Researcher: The target is a DUF7111 family protein from the Rhizobium/Agrobacterium group: MATDIDIKAQALSSARTRILALQEQMTERVLAMAAEVEKLMDVVSATEAKAFLKARCNLPAVELSTYVGFEKALKGAEEVLRTGRVSFPVVKALVAADADTREDVLARIAAGAQIDTREKQALASPVPLSPLSL

The starting nanobody is: QVQLVESGGGSVQAGGSLRLSCAASGSIFSSLMFGWYRQAPGKQRELVAAISSSGRGAYADFVKGRFTISRDNAKNTVYLQMNSLKPEDTAVYYCKAYLFGARSRSEPYDYWGQGTQVTVSS

In silico complex, binder last:
């Protein structure tokens, strides 16, 4: 029979696989929502879209600007975001960031970097990332 | 609207160096993010390095200090300096340009070069 260490290692490996798959699904759902809001905005204004999403779709108020702003900020970045298994808070921070910070973070995501605490703080603040902010 | 042409590939012995170039056409070069990808036979295409429009590079873990991405906006060219080459670096290397954010919906969101072969012999 496997030792307690082998059982633990197998359980952790299995859990990692399942958690990464769930993160991919969460990223896909964010991207799908952004695509639906883009489609909605072909026929209504941004103000009308926010009102509709809030009143008729029960979208939380804190998410409205992210989905309405996604196309202008992140259209074309979908595969990078998918590769990074990015969460909604990261997408929200990217939409809100200045263009230079957004692109620097997207380059790191594309290269397989995880978004760390310093990068999340840089997205929330307009202060440029330091070359040594690993 | 954007054309990418890679050059600088070739054969080199292990431990050697090569510098790849990606010449881009178009007036928007300085506003684009670029990436170098590679694809070995029987493997999926993988990103090697990316560079933002501000010139900040990011690297896949497997290159770790051996490769450097850079850009020269005056020459509309992106470079990949590859040092300490290993046989496992043998692949076709592709340049990619990324177009993000608000722009004409009739334009592609990314552009790829045709690729340049890199062969590293033991």
């Amino acid at each position: 029979m496997a030792t307690d260490i082998d059982i633990k290692a197998q359980a952790l490996s299995s859990a990692r696989t399942r958690i990464l798959a769930l993160q991919e699904q969460m990223t896909e759902r964010v991207l799908a929502m952004a695509a639906e809001v883009e489609k909605l905005m072909d026929v209504v204004s941004a103000t009308e879209a926010k009102a509709f999403l809030k009143a008729r779709c029960n979208l939380p108020a804190v998410e409205l600007s992210t989905y309405v702003g996604f196309e202008k900020a992140l259209k074309g970045a979908e595969e990078v975001l998918r590769t990074g298994r990015v969460s909604f808070p990261v997408v929200k921070a990217l939409v809100a960031a200045d263009a230079d910070t957004r692109e620097d973070v997207l380059a790191r995501i594309a290269a397989g970097a995880q978004i760390d605490t310093r990068e999340k703080q840089a997205l929330a603040s307009p202060v440029p990332l330091s070359p040594l902010s690993l | 609207q954007v054309q990418l042409v890679e050059s600088g590939g070739g054969s080199v012995q292990a431990g050697g160096s090569l510098r790849l170039s990606c010449a881009a056409s178009g007036s928007i070069f300085s506003s684009l993010m670029f990436g170098w990808y590679r694809q070995a036979p029987g493997k999926q295409r993988e990103l090697v390095a990316a560079i933002s429009s501000s010139g900040r590079g990011a690297y896949a873990d497997f290159v770790k200090g051996r490769f450097t991405i850079s850009r020269d906006n005056a020459k509309n060219t992106v470079y990949l300096q590859m040092n300490s080459l290993k046989p496992e670096d043998t692949a076709v290397y592709y340049c990619k340009a990324y177009l993000f954010g608000a722009r004409s919906r009739s334009e592609p969101y990314d552009y790829w070069g045709q690729g340049t072969q890199v062969t590293v012999s033991s």

All structures and outcomes here come from computation, not experiment.

Numbering sequentially along each chain, the binder's CDR3 residue Phe100 packs against target Gly76, Ala77, Glu103 and Leu106. How would Phe100His fare against the parent, our best design so far?

Modeller: Likely far worse. No reliable binding pose emerges. Histidine is smaller and more polar, and probably fills this partly nonpolar patch poorly.

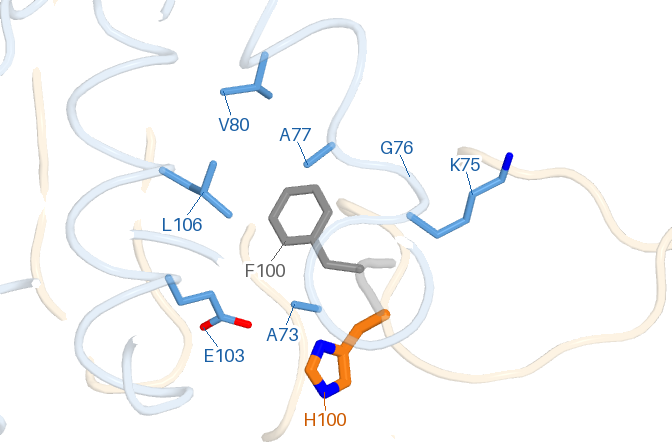
Phe100His overlaid on the parent's pose near target Gly76, Ala77, Glu103 and Leu106, with the old side chain gray, the new one orange and target residues blue. The close-ups each come from a single predicted structure, whose polar contacts are dashed; the text follows the consensus of the predictions, so the two can differ.

Researcher: Binder Met33 contacts target Leu106 and Ala107, Ala58 contacts target Ala107 and Arg108, and Ala102 grazes target Glu71. Should we expect improvement from Met33Val, Ala58Gln and Ala102Asp together?

Modeller: No, expect a steep decline, with no dependable pose. Valine may fall short, glutamine may crowd the helix, or aspartate may repel Glu71, but their effects cannot be separated.

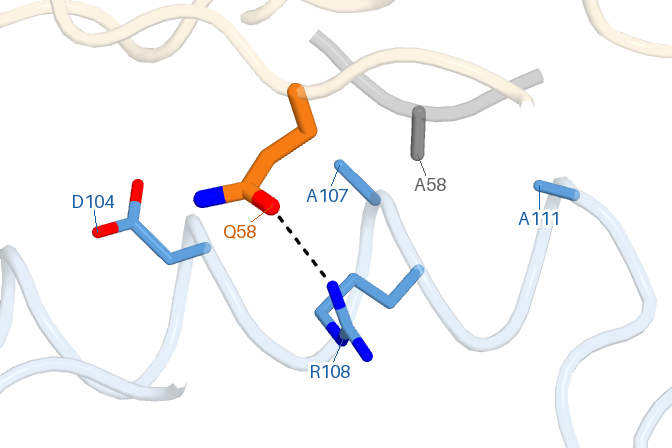
Ala58Gln near target Ala107, Arg108 and Ala111.

Researcher: Tyr59, in CDR2, only brushes target Ala111. How does Tyr59Leu stack up against the parent?

Modeller: It is predicted to fall behind. Leucine brushes the same residue, but binder Ala58 loses target Ala107. The tyrosine may help position its neighbour.

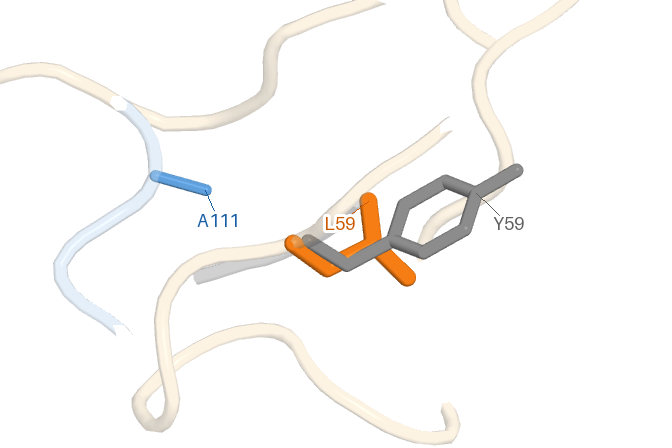
Tyr59Leu beside target Ala111.

Researcher: CDR2's Arg56 lies against target Asp104 and Leu129 and forms a salt bridge with Asp104. Does Arg56Ile weaken the interaction?

Modeller: Yes, in the prediction. Isoleucine still touches Asp104 but loses both the bridge and Leu129. A short, branched side chain probably lacks the reach to make up for the missing charge.

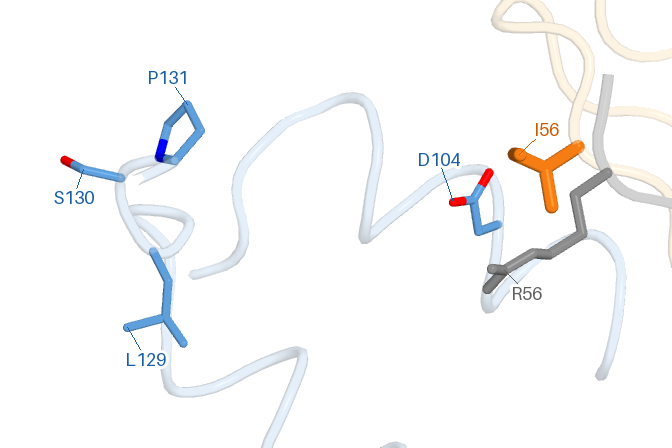
Arg56Ile near target Asp104, Leu129 and Pro131.

Researcher: Ser31, in CDR1, makes only slight contact with target Glu103. Would Ser31Asp be worth keeping?

Modeller: Yes, predicted binding improves, and this becomes the parent. Aspartate hardly touches Glu103 either. Binder Ser104 gains target Lys75, while binder Tyr109 loses Lys75 and Gly76. These shifts do not clearly explain the gain.

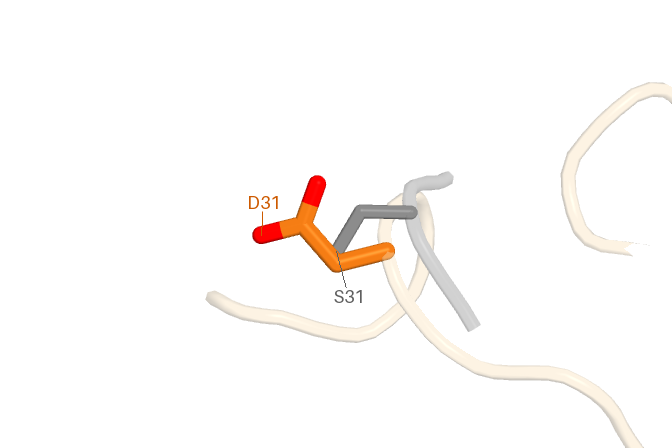
Ser31Asp, with no target residue close enough to draw.

Researcher: Tighter or looser binding after Tyr59Lys, at the tyrosine that skims target Ala111?

Modeller: Much looser, as modelled. Lysine also skims Ala111, but binder Leu47 loses that residue and Ala58 loses target Arg108. Binder Arg56 now sits near the like-charged Arg108, and Tyr109 replaces Ser104 against target Lys75. Both replacements for Tyr59 disturb Ala58, suggesting that the ring supports this part of the binder.

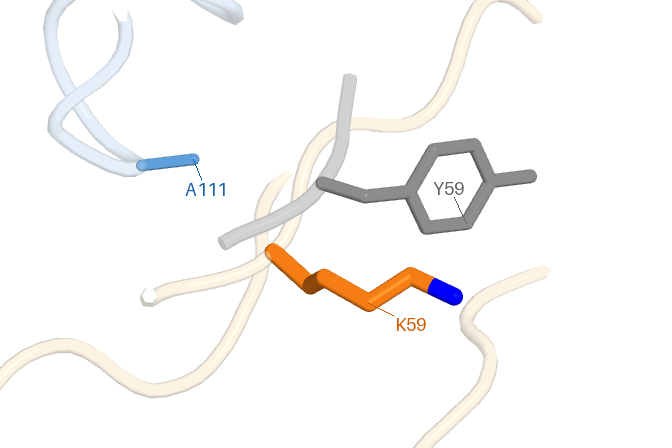
Tyr59Lys next to target Ala111.

Researcher: With Asp31 in place, how would Phe100His fare, replacing the ring that meets target Gly76, Ala77, Glu103 and Leu106?

Modeller: Likely far worse than the parent. Again there is no trustworthy pose, so the preference for a nonpolar ring seems to hold on both backgrounds.

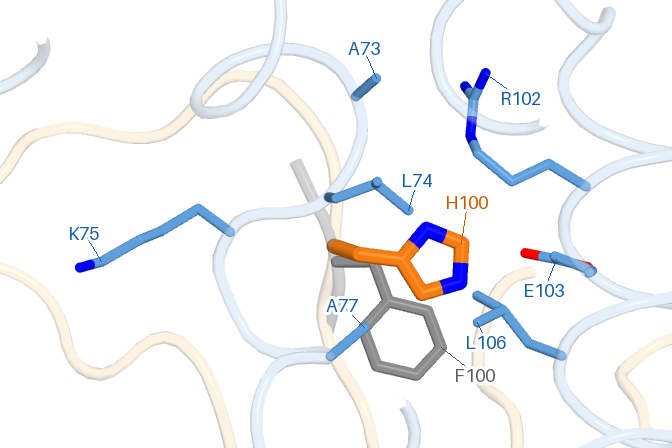
Phe100His near target Lys75, Ala77, Glu103 and Leu106.

Researcher: Ala50, in CDR2, rests on target Ala107. If we introduce Ala50Tyr, should the binder improve?

Modeller: No, expect a large decline. Tyrosine keeps Ala107, but the pose moves. Binder Met33 loses target Leu106, and Ser52 loses its packing and hydrogen bond with target Asp104, although Tyr109 regains target Gly76. The ring is probably too bulky where two alanines let the surfaces sit close.

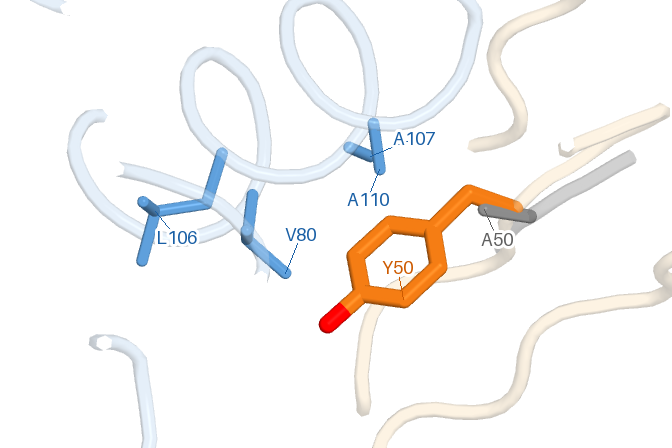
Ala50Tyr near target Leu106, Ala107 and Ala110.

Researcher: Binder Ser52 touches target Glu103 and hydrogen-bonds to Asp104, which Arg56 also touches. Binder Arg105 contacts target Glu38 and Lys75, and forms salt bridges with Glu38, Asp42 and Glu71. How do Ser52Arg, Arg56Glu and Arg105Leu together compare with the parent?

Modeller: Far behind in the prediction, with no credible pose. The edits replace a compact hydrogen-bond donor, put an acid beside Asp104 and remove a bridging charge. Any of these could contribute.

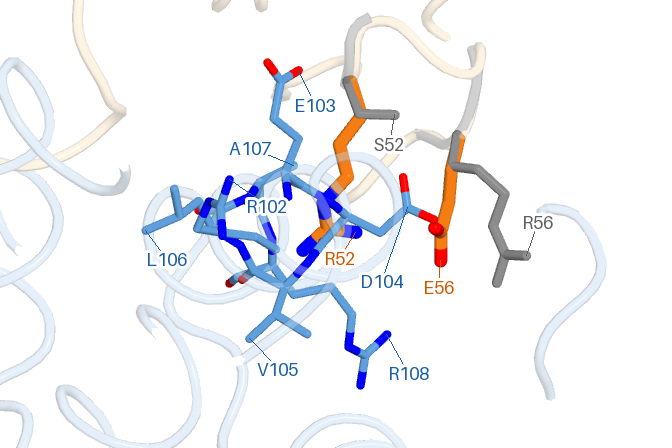
Ser52Arg and Arg56Glu overlaid on the parent's pose near target Glu103, Asp104 and Arg108.

Researcher: Leu99, in CDR3, lightly touches target Lys75 and Gly76. Does Leu99Phe weaken the interaction?

Modeller: Yes, it is predicted to. Phenylalanine makes the same faint contacts, while binder Phe100 loses target Glu103 and Arg105 loses its packing on target Glu38. The extra bulk may nudge the loop out of place.

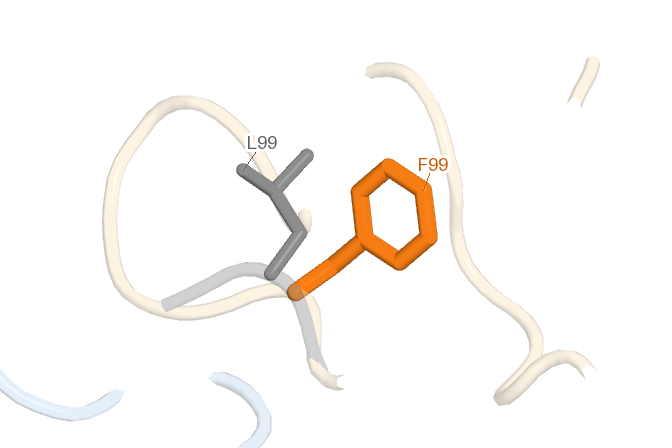
Leu99Phe, with no target residue near enough to show.

Researcher: Tyr98, also in CDR3, packs against target Val80. Is Tyr98Trp worth adopting?

Modeller: Yes, computed binding improves, and it joins Asp31 in the parent. Tryptophan has the same partner, and its broader ring plausibly covers the hydrophobic valine more fully.

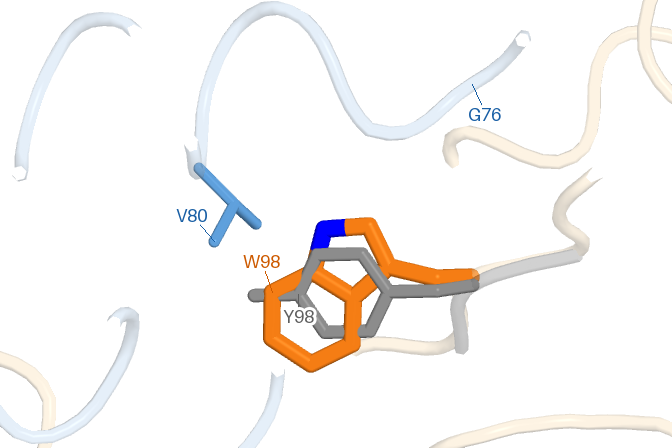
Tyr98Trp near target Gly76 and Val80.

Researcher: In this parent, binder Arg56 leans on target Asp104. Tighter or looser after Arg56Asp?

Modeller: Much looser is the prediction, and no convincing pose is found. Aspartate is short and would put a negative charge beside Asp104, so repulsion is a likely cause.

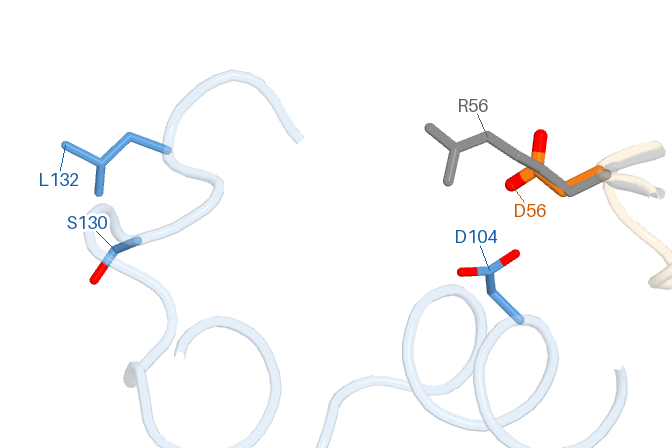
Arg56Asp near target Asp104, Ser130 and Leu132.

Researcher: Besides Arg56 on target Asp104, take binder Ala102, which grazes target Glu71 and Lys72, and Ser106, which has no lasting contact. How would Arg56Phe, Ala102Glu and Ser106Gly fare together?

Modeller: Likely better than the parent, and all three are carried forward. Phe56 packs against target Asp104, Arg108 and Pro131. Glu102 forms a backbone-to-backbone hydrogen bond with target Lys72, while Gly106 still has no steady partner. Binder Arg103 gains a salt bridge to target Glu103, and Tyr109 regains target Lys75 and Gly76, though Arg105 loses target Glu38 and Asp42. A flat ring may suit the arginine and proline, and glycine may let CDR3 resettle, but no single edit can be credited.

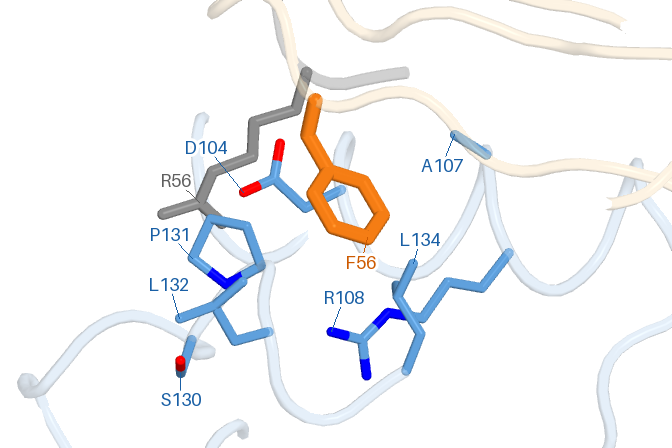
Arg56Phe near target Asp104, Arg108 and Pro131.

Researcher: Binder Ala50 and Ala58 both rest on target Ala107, Ala58 also meets Arg108, and Gly101 hydrogen-bonds backbone to backbone with target Lys75. Should we expect improvement from Ala50Ile, Ala58Gly and Gly101Phe?

Modeller: No, expect a severe decline, without a reliable pose. Isoleucine adds bulk, glycine removes a packing methyl, and phenylalanine may disrupt the close backbone approach. This variant cannot tell us which matters most.

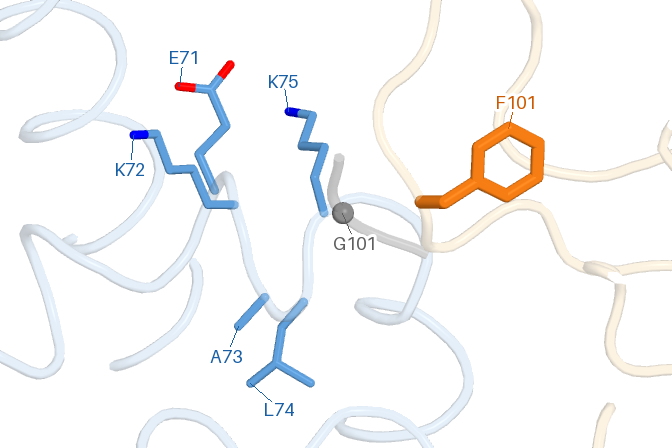
Gly101Phe overlaid on the parent's pose beside target Glu71 through Lys75.

Researcher: Ser54, in CDR2, hydrogen-bonds to target Asp104. Where does Ser54His stand against the parent?

Modeller: Roughly level in predicted binding, so serine stays. Histidine keeps the hydrogen bond and adds contact with target Asp100. The bond may matter more here than side-chain size.

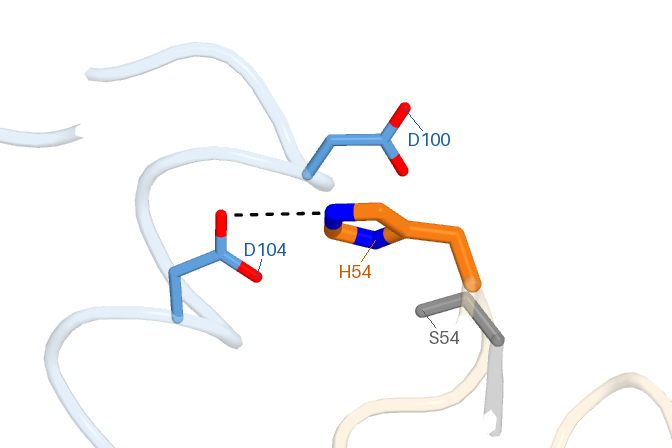
Ser54His near target Asp100 and Asp104.

Researcher: Does Ala50Ile alone, replacing the alanine against target Ala107, weaken the interaction?

Modeller: Yes, sharply, according to the prediction. Isoleucine keeps Ala107 and binder Phe56 gains it, but Ala58 loses target Arg108 and Phe100 loses target Glu103. As with tyrosine, added bulk seems to stop the surfaces from seating properly.

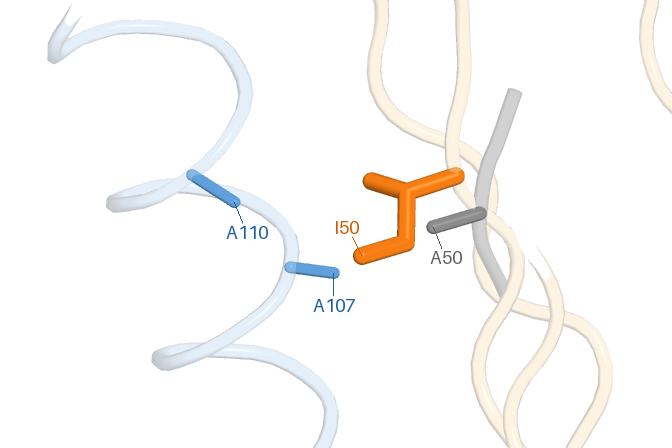
Ala50Ile near target Ala107 and Ala110.

Researcher: Which design comes out best?

Modeller: The one carrying Ser31Asp, Arg56Phe, Tyr98Trp, Ala102Glu and Ser106Gly. It is predicted to bind far better than the start, with a confidently modelled interface. Its sequence is: QVQLVESGGGSVQAGGSLRLSCAASGSIFSDLMFGWYRQAPGKQRELVAAISSSGFGAYADFVKGRFTISRDNAKNTVYLQMNSLKPEDTAVYYCKAWLFGERSRGEPYDYWGQGTQVTVSS

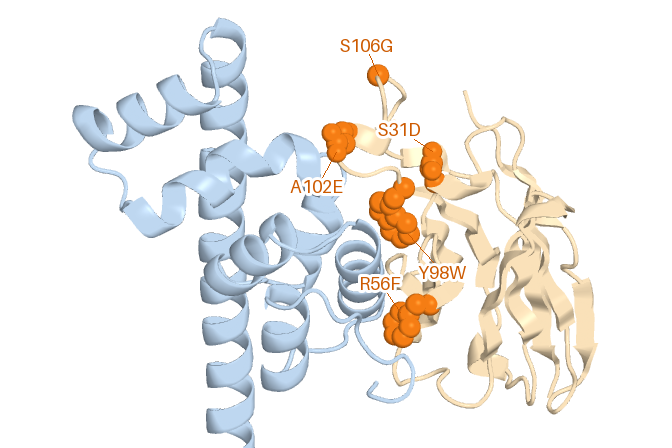
The final complex, with the target pale blue, the binder pale orange and the side chains that differ from the start as orange spheres.

Researcher: What does this target want from a binder?

Modeller: The predictions favor a close fit along the target helix from Glu103 to Ala111. Binder Ala50 should stay small opposite target Ala107, with Met33, Leu47 and Ala58 packing around it. Target Glu103 and Asp104 take hydrogen bonds from binder serines 52 to 54, with histidine tolerated at 54, and binder Arg103 pairs with target Asp100 and Glu103.

Aromatic rings are favored at binder positions 98 and 100: tryptophan over target Val80, and phenylalanine between target Ala77 and Leu106. Phe56 reaches target Arg108 and Pro131, though its support comes only from a combined variant. Binder Gly101 and Glu102 bond through their backbones to target Lys75 and Lys72, with Tyr109 packing on Lys75 and Gly76.

Positions that scarcely touch the target also count, since the predictions favor Asp31, Tyr59 and Leu99. They argue against bulk at binder position 50, histidine at 100, and isoleucine or aspartate at 56.